The binder, a 74-residue minibinder, covered a surface of the Synechocystis STAS domain-containing protein where a helix bearing both hydrophobic and acidic side chains lay next to a loop and the start of another helix.

Target sequence: MNTSSLAPVPDQLEIVNQPIYCPSEHIAPHEMFDWIHHAPFSTLIIDLGQVKTIHSNLLMVLAKAQHQARKISKTIALTSVSPEWKIVLEISKLDGLFPILPSL

Starting binder sequence: NSFLSEEELLKIFLKGLKSLKKNFKEYVKKHGGDYERYKRVFEELIRSLARQFVNEYFGGDEEVYEEILEEIFN

This is the structural model for those sequences.
């Protein structure tokens, strides 16, 4: 193995070896669910920092993601949740579904 | 899962949006303060939901979309 890193760093691995997933405005549910399934962590983090628009598709995808995670004994926390998204979650009665972490 | 008519689907959807409108009013009462921000976020959510619903079930019919918004926003 090369000696470019002494820390436990993913060698050449893609999204699935990371505990944090950063969706873009073009939500890719298939990619997100693949990550949930294969990432070797019981607590997974979705970073909403790149999502600026309020759109219902993301809300539904996040709810499905948490449901899928819990079926395999994982849970999803959110980070970089804007004030506007916190309002959306509460109005939708979905705020209790997700632990919300401080921004990184 | 039943084969609901377009009219029945629209009625069910509108009931859901009215429930969100009730939740918005409760949110405003609970938090106070920045009403214009809360209203903007609520309206943006409603537009997103209405657009997605109309695209899925009404072929993107703009007139149906506007009717939904009128019903919810008065």
């Amino acid at each position: 193995m090369n000696t470019s890193s002494l820390a436990p760093v993913p060698d050449q691995l893609e999204i699935v070896n990371q505990p944090i997933y950063c969706p873009s405005e073009h939500i890719a549910p298939h990619e997100m669910f693949d990550w949930i399934h294969h990432a070797p962590f019981s607590t997974l983090i979705i970073d909403l920092g790149q999502v600026k628009t309020i759109h219902s598709n993301l809300l539904m995808v996040l709810a499905k993601a948490q449901h899928q995670a819990r079926k395999i004994s994982k849970t999803i926390a959110l980070t970089s949740v804007s004030p506007e998204w916190k309002i959306v979650l509460e109005i939708s009665k979905l705020d209790g579904l997700f632990p919300i972490l401080p921004s990184l | 899962n039943s084969f609901l008519s377009e009219e029945e689907l629209l009625k069910i959807f509108l009931k859901g949006l009215k429930s969100l409108k009730k939740n918005f009013k409760e949110y405003v009462k609970k938090h106070g303060g920045d009403y214009e921000r809360y209203k903007r976020v609520f309206e943006e959510l409603i537009r997103s939901l209405a657009r997605q619903f109309v695209n899925e079930y009404f072929g993107g019919d703009e007139e149906v979309y506007e009717e939904i918004l009128e019903e919810i926003f008065n």

Target Ile87, Val88 and Ile91 formed a hydrophobic patch, bordered by the charged Glu84, Glu90 and Lys93 and by the stretch from Ile54 to Ser56. All structures and effects on binding described here are computed predictions, not measurements, and may be mistaken. The starting binder served as the first working design.

The first design combined Val41Asn and Ser48Gln in the binder's third helix. Val41 had rested against target Glu84 and Ile87, while Ser48 had touched target His55 and hydrogen-bonded to Ser56. Predicted affinity was far lower. No reliable binding arrangement emerged, possibly because asparagine put a polar group against the hydrophobic patch or because glutamine was too long for the serine's place.

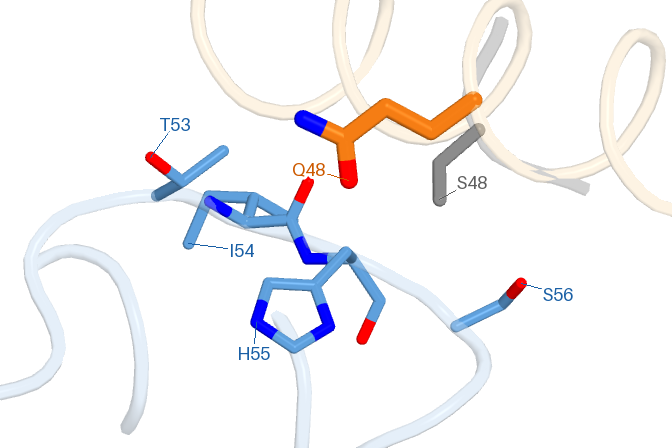
Ser48Gln overlaid on the working design's pose near target Ile54, His55 and Ser56, with the old side chain gray, the new one orange and target residues blue. Throughout, dashed lines are the polar contacts of just the one model drawn; a bond that most other predictions lack is treated as absent in the text.

Leu20His and Phe24Val changed residues of the binder's first and second helices that had both packed against target Ile91. The pair was predicted to destabilize the complex severely, and the binder's position became uncertain. A more polar side chain and a smaller one probably covered the isoleucine less well, although their effects could not be separated.

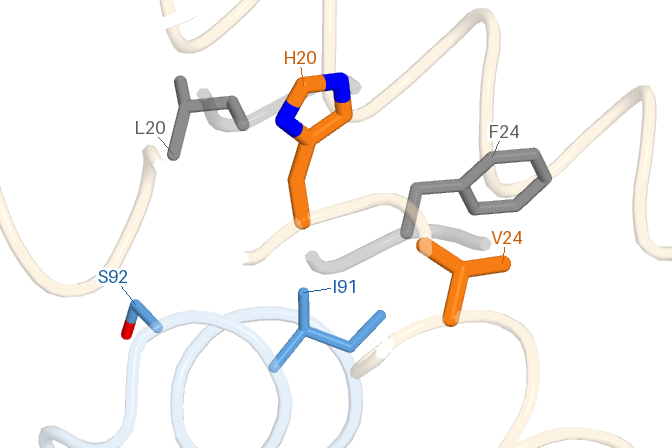
Leu20His and Phe24Val beside target Ile91 and Ser92.

In the third helix, Tyr38Phe was paired with Leu49Glu. The tyrosine had contacted target Ile87, and the leucine target Ser56. This design had much lower predicted affinity and gave no dependable contacts. Partly burying a charge at position 49 may have been costly, though the loss of the tyrosine hydroxyl could also have mattered.

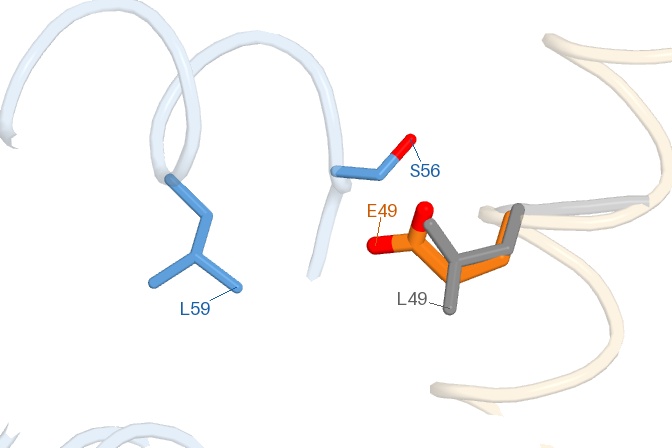
Leu49Glu overlaid on the working design's pose, with target Ser56 and Leu59.

The next design carried Leu20Ala and Glu44Arg. Leu20 had lain against target Ile91, and Glu44, in the third helix, had touched target Ile54 and hydrogen-bonded to its backbone. Predicted affinity fell sharply, and the binder could not be placed with confidence. Alanine offers less nonpolar surface than leucine, and arginine cannot accept hydrogen bonds as a carboxylate does, so either edit could have been responsible.

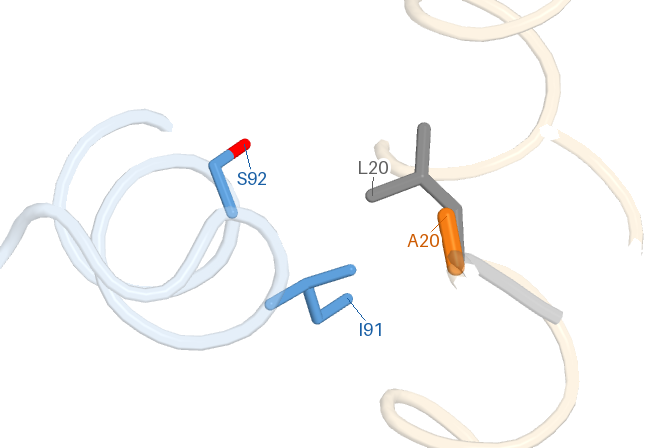
Leu20Ala overlaid on the working design's pose, with target Ile91 and Ser92.

Glu26His and Glu44Gln replaced two acidic binder residues, one in the second helix that had formed a salt bridge with target Lys93 and the other bonded to the backbone of target Ile54. A large destabilization was predicted. The complex was too poorly defined to show new contacts, but removing the negative charges plausibly weakened one or both polar links.

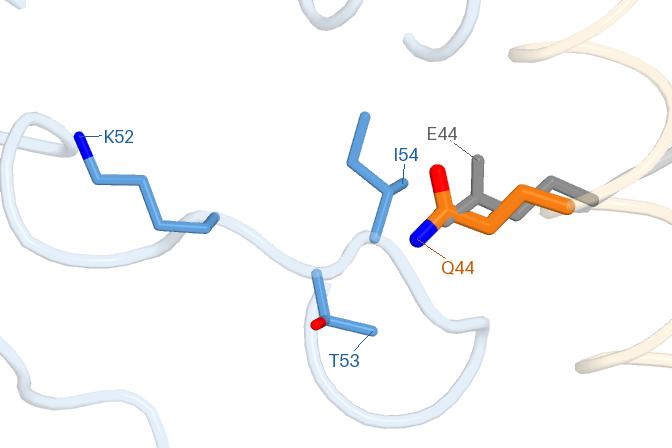
Glu44Gln beside target Lys52, Thr53 and Ile54.

Lys30Asn and His31Tyr altered the second helix where it met target Glu90, which had formed a salt bridge with the lysine and a hydrogen bond with the histidine. Predicted affinity was far lower, with no well-defined pose. The short, neutral asparagine could not supply a salt bridge, and tyrosine may have been too long to reproduce the hydrogen bond.

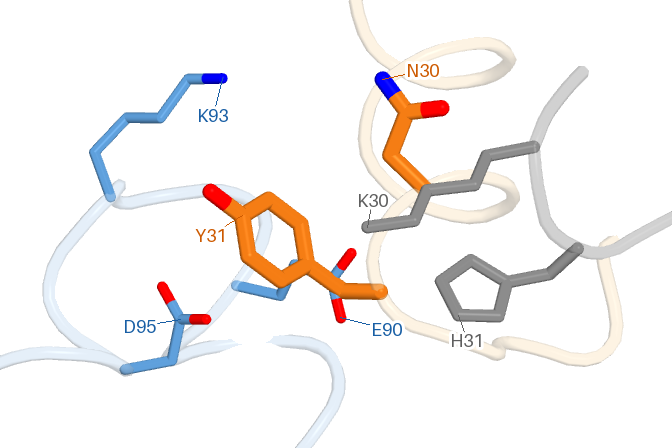
Lys30Asn and His31Tyr overlaid on the working design's pose, with target Glu90, Lys93 and Asp95.

The single edit Tyr27Arg replaced a ring in the second helix that had lain across target Ile87, Glu90 and Ile91. It was predicted to destabilize the complex greatly, and the arginine's contacts could not be established. Despite the nearby glutamate, a flexible cation appeared to be a poor substitute for an aromatic ring over this largely nonpolar surface.

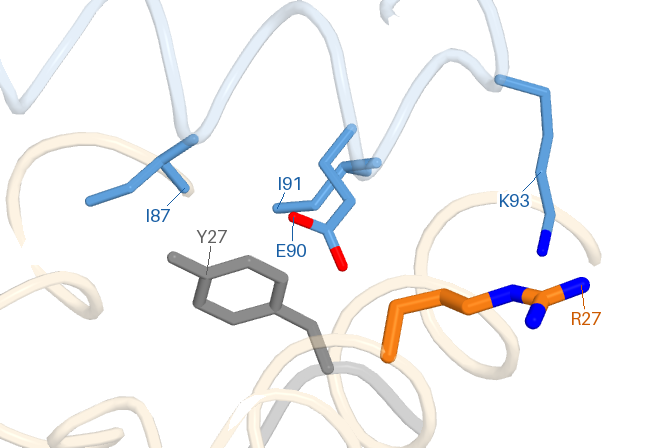
Tyr27Arg overlaid on the working design's pose, with target Ile87, Glu90, Ile91 and Lys93.

Leu45Ala and Gln52Glu were made together in the third helix. Leu45 had packed against target Ile54 and Val88, and Gln52 had hydrogen-bonded to target Ser56. The result was much lower predicted affinity and an unresolved binding mode. Shortening the leucine may have left a cavity in the interface, though this design did not isolate that edit.

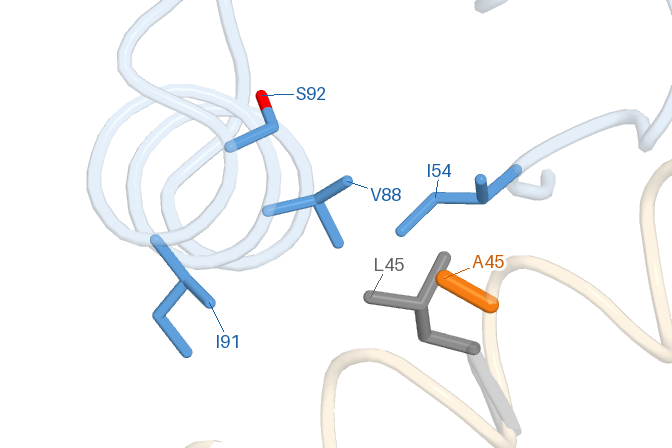
Leu45Ala among target Ile54, Val88, Ile91 and Ser92.

Tyr38Trp enlarged the third-helix ring that had touched target Ile87. Predicted affinity dropped steeply. No trustworthy structure was available to explain the drop, but the broader indole may not have fitted the space that the tyrosine occupied. The starting binder remained the working design.

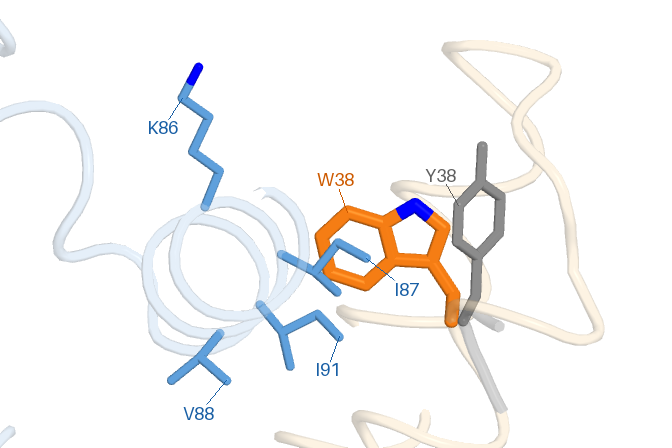
Tyr38Trp overlaid on the working design's pose, with target Lys86, Ile87, Val88 and Ile91.

Leu49Phe and Gln52Glu changed two third-helix residues that had met target Ser56, the leucine by packing and the glutamine by a hydrogen bond. Predicted affinity was higher. Phe49 kept the contact with Ser56 and also reached target Leu59 and Met60, whereas Glu52 only grazed Ser56 and Asn57. The ring's added hydrophobic contact was a plausible explanation, but neither edit was tested alone. Both were carried into the working design.

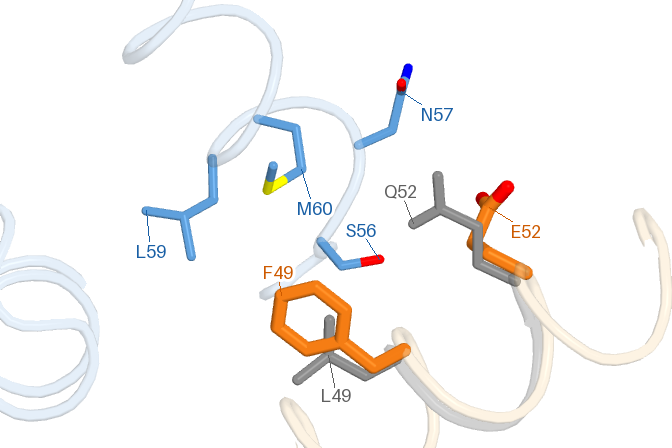
Leu49Phe and Gln52Glu beside target Ser56, Asn57, Leu59 and Met60.

Phe42Trp replaced a third-helix residue that had made only glancing contact with target Ile91. The edit was predicted to stabilize the complex and was kept. Trp42 packed against Ile91, and the binder shifted on the target. Binder Asn23 lost its contacts with target Ile91 and Lys93, while the binder's N-terminal end engaged: Phe3 met target His67, Leu9 met target Met60, and Glu6 formed a salt bridge with target Lys64. The larger ring thus seemed to act both locally and by favoring a pose that brought more of the first helix into the interface.

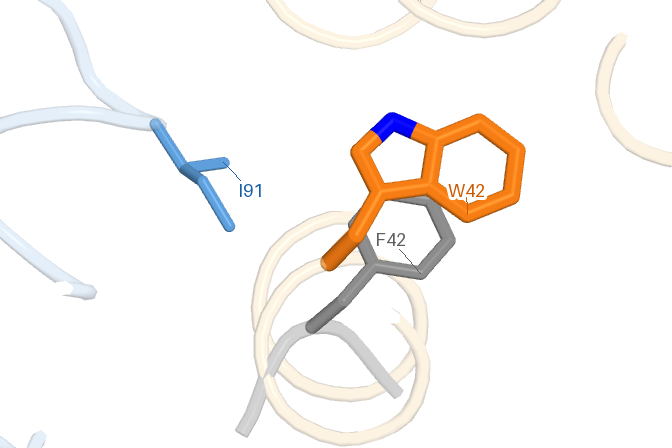
Phe42Trp beside target Ile91.

Glu6Asp was then combined with Tyr27Phe. Glu6 had touched target Met60 as well as pairing with Lys64, and Tyr27, in the shifted pose, had hydrogen-bonded to the backbone of target Glu90. Predicted affinity rose, and this became the working design. Asp6 preserved the glutamate's contacts, and Phe27 packed against target Glu90 and Ile91. A shorter acid may lose less freedom on forming a salt bridge, and a ring without a hydroxyl may suit the nonpolar patch, but the share of each was unknown.

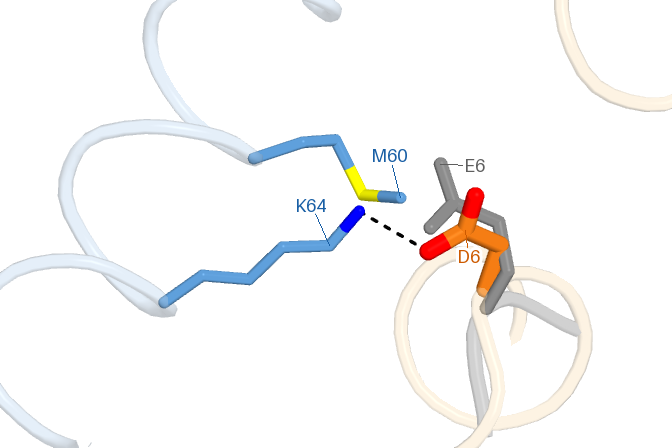
Glu6Asp beside target Met60 and Lys64.

Asp6Ala and Leu45Lys removed the acid paired with target Lys64 and a leucine that by then sat against target Val88 and Ile91. Relative to the updated working design, predicted affinity was far lower. The binder had no clear placement. Burying a lysine in the hydrophobic patch would be expected to be costly, and the missing salt bridge may have added to the penalty.

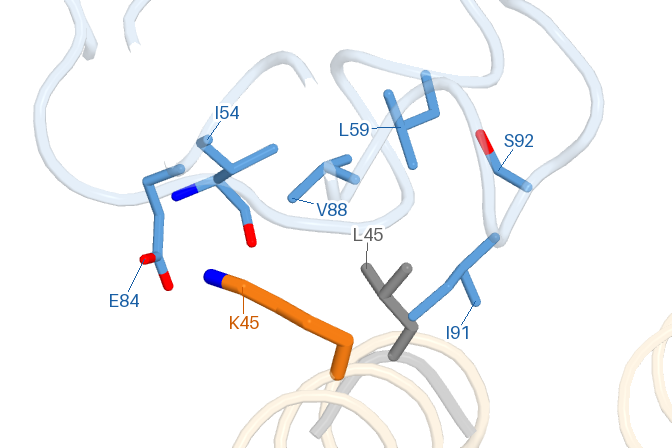
Leu45Lys overlaid on the working design's pose, with target residues including Ile54, Leu59, Val88 and Ile91.

Asp6Lys and Phe13Leu both lay in the first helix. Asp6 had contacted target Met60 and Lys64, and Phe13 had nestled among target Leu59, Met60, Ala63, Ser92 and Leu94. Together the edits were predicted to destabilize the complex strongly. Neither new residue held a consistent contact, and the binder moved, releasing its Phe3 and Leu9 from the target and returning its Asn23 to target Ile91. Repulsion from Lys64, poorer filling of the hydrophobic pocket, or both could have dislodged the helix.

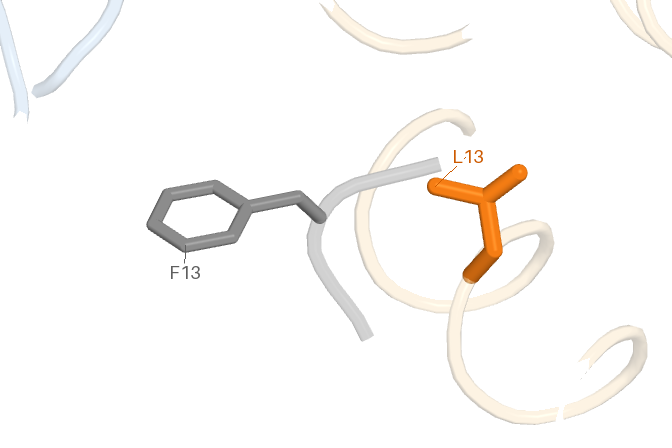
Phe13Leu, with the working design laid onto the variant's pose.

Asp6Gln and Arg37Gln neutralized the binder's salt-bridge partners for target Lys64 and Glu84, respectively. Arg37, in the third helix, had also touched target Ile87. Much lower affinity was predicted. Gln37 still reached Ile87 but had no salt bridge, Gln6 made no lasting contact, and binder Phe3 and Leu9 came away as the pose changed. A neutral amide apparently could not stand in for the charge at one or both sites.

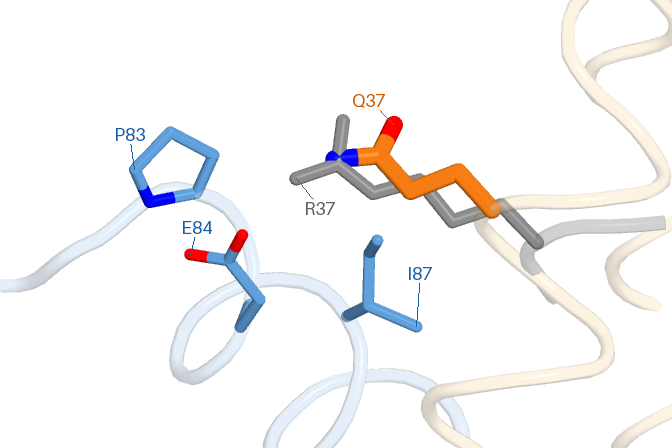
Arg37Gln beside target Pro83, Glu84 and Ile87.

Asp6Lys was also made alone, reversing the charge that had faced target Met60 and Lys64. Predicted affinity was far below that of the working design. Lys6 found no stable partner, binder Phe3 and Leu9 lost their contacts, and the binder settled with its Asn23 against target Ile91 and Lys93. This edit was therefore enough to disengage the N-terminal end in the model, probably by turning attraction to Lys64 into repulsion. It also meant that the earlier loss could not be pinned on Phe13Leu.

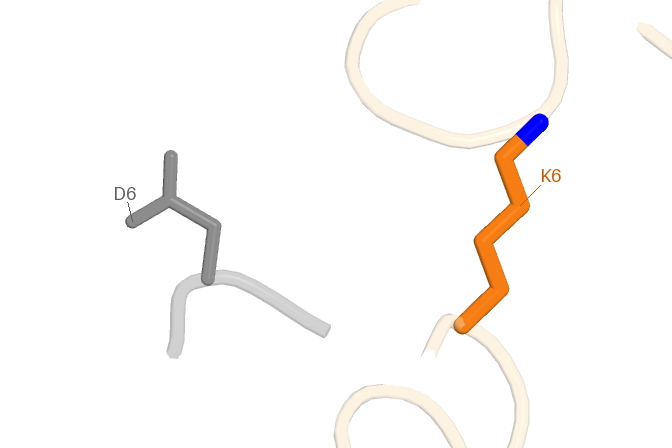
Asp6Lys, with the working design laid onto the variant's pose.

Phe13Asp put a small acid in place of the ring that had occupied the pocket around target Leu59, Met60 and Leu94. The edit was predicted to be highly destabilizing. Asp13 made no persistent contact, and in the altered pose binder Asp6 lost its salt bridge with target Lys64. A carboxylate is costly to bury among nonpolar side chains, and the result suggested that the salt bridge could not hold the first helix in place without hydrophobic support.

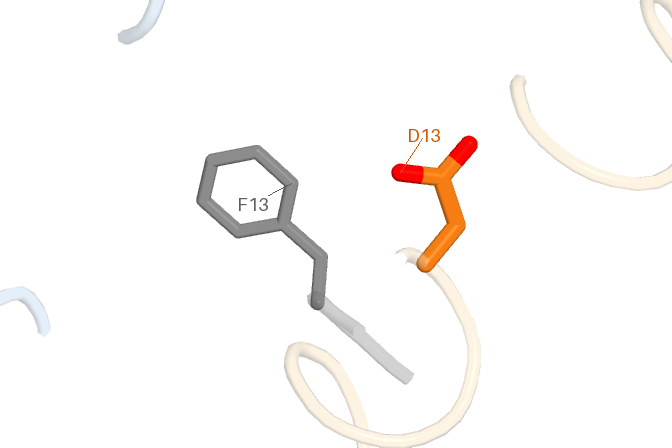
Phe13Asp, with the working design laid onto the variant's pose.

Phe49Leu and Glu52Gln restored two starting residues. Phe49 had covered target Ser56, Leu59 and Met60, and Glu52 had by this stage formed hydrogen bonds with target Ser56 and the backbone of Asn57. The reversion lowered predicted affinity greatly. Leu49 and Gln52 contacted only Ser56, and the binder shifted, losing contacts made by its Phe3 and Asp6. One or both of the replaced residues therefore seemed to help seat the first helix, perhaps through shared packing around target Met60.

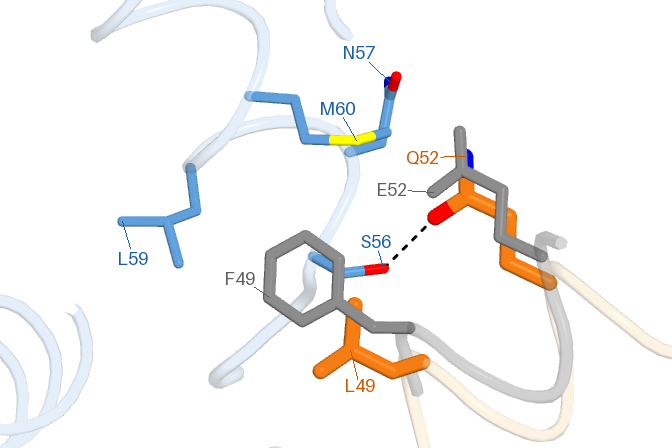
Phe49Leu and Glu52Gln beside target Ser56, Asn57, Leu59 and Met60.

The best design overall carried Glu6Asp, Tyr27Phe, Phe42Trp, Leu49Phe and Gln52Glu. Its predicted affinity was far higher than that of the starting binder, and its interface was modelled with confidence.

Final binder sequence: NSFLSDEELLKIFLKGLKSLKKNFKEFVKKHGGDYERYKRVWEELIRSFAREFVNEYFGGDEEVYEEILEEIFN

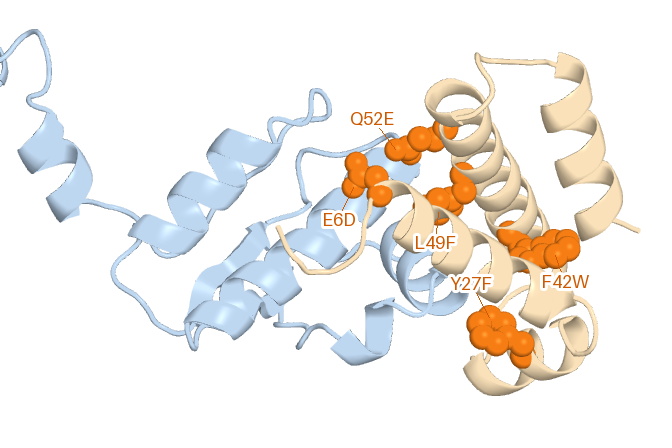
The whole final complex, with the target pale blue, the binder pale orange and side chains that differ from the start as orange spheres.

Taken together, the predictions favored a binder that covered two adjoining hydrophobic areas of the target. Around target Ile87, Val88 and Ile91, the preferred design placed aromatic Phe27, Tyr38 and Trp42 alongside aliphatic Leu20, Val41 and Leu45. Around target Leu59 and Met60, it placed the rings of Phe13 and Phe49. At the rim, the predictions favored an acid at binder position 6 facing target Lys64, with binder Arg37 paired to target Glu84 and binder Ser48 and Glu52 hydrogen-bonding around target Ser56, although the evidence for these last three binder residues came only from paired edits.

The clearest things to avoid, according to the single edits, were lysine at binder position 6, aspartate at 13, arginine at 27 and tryptophan at 38. Designs that shrank hydrophobic interface residues or made them polar also had much lower predicted affinity. Added bulk was favored only at certain sites, as tryptophan raised predicted affinity at position 42, where the original ring had scarcely reached the target, but lowered it at position 38, where the ring was already in contact.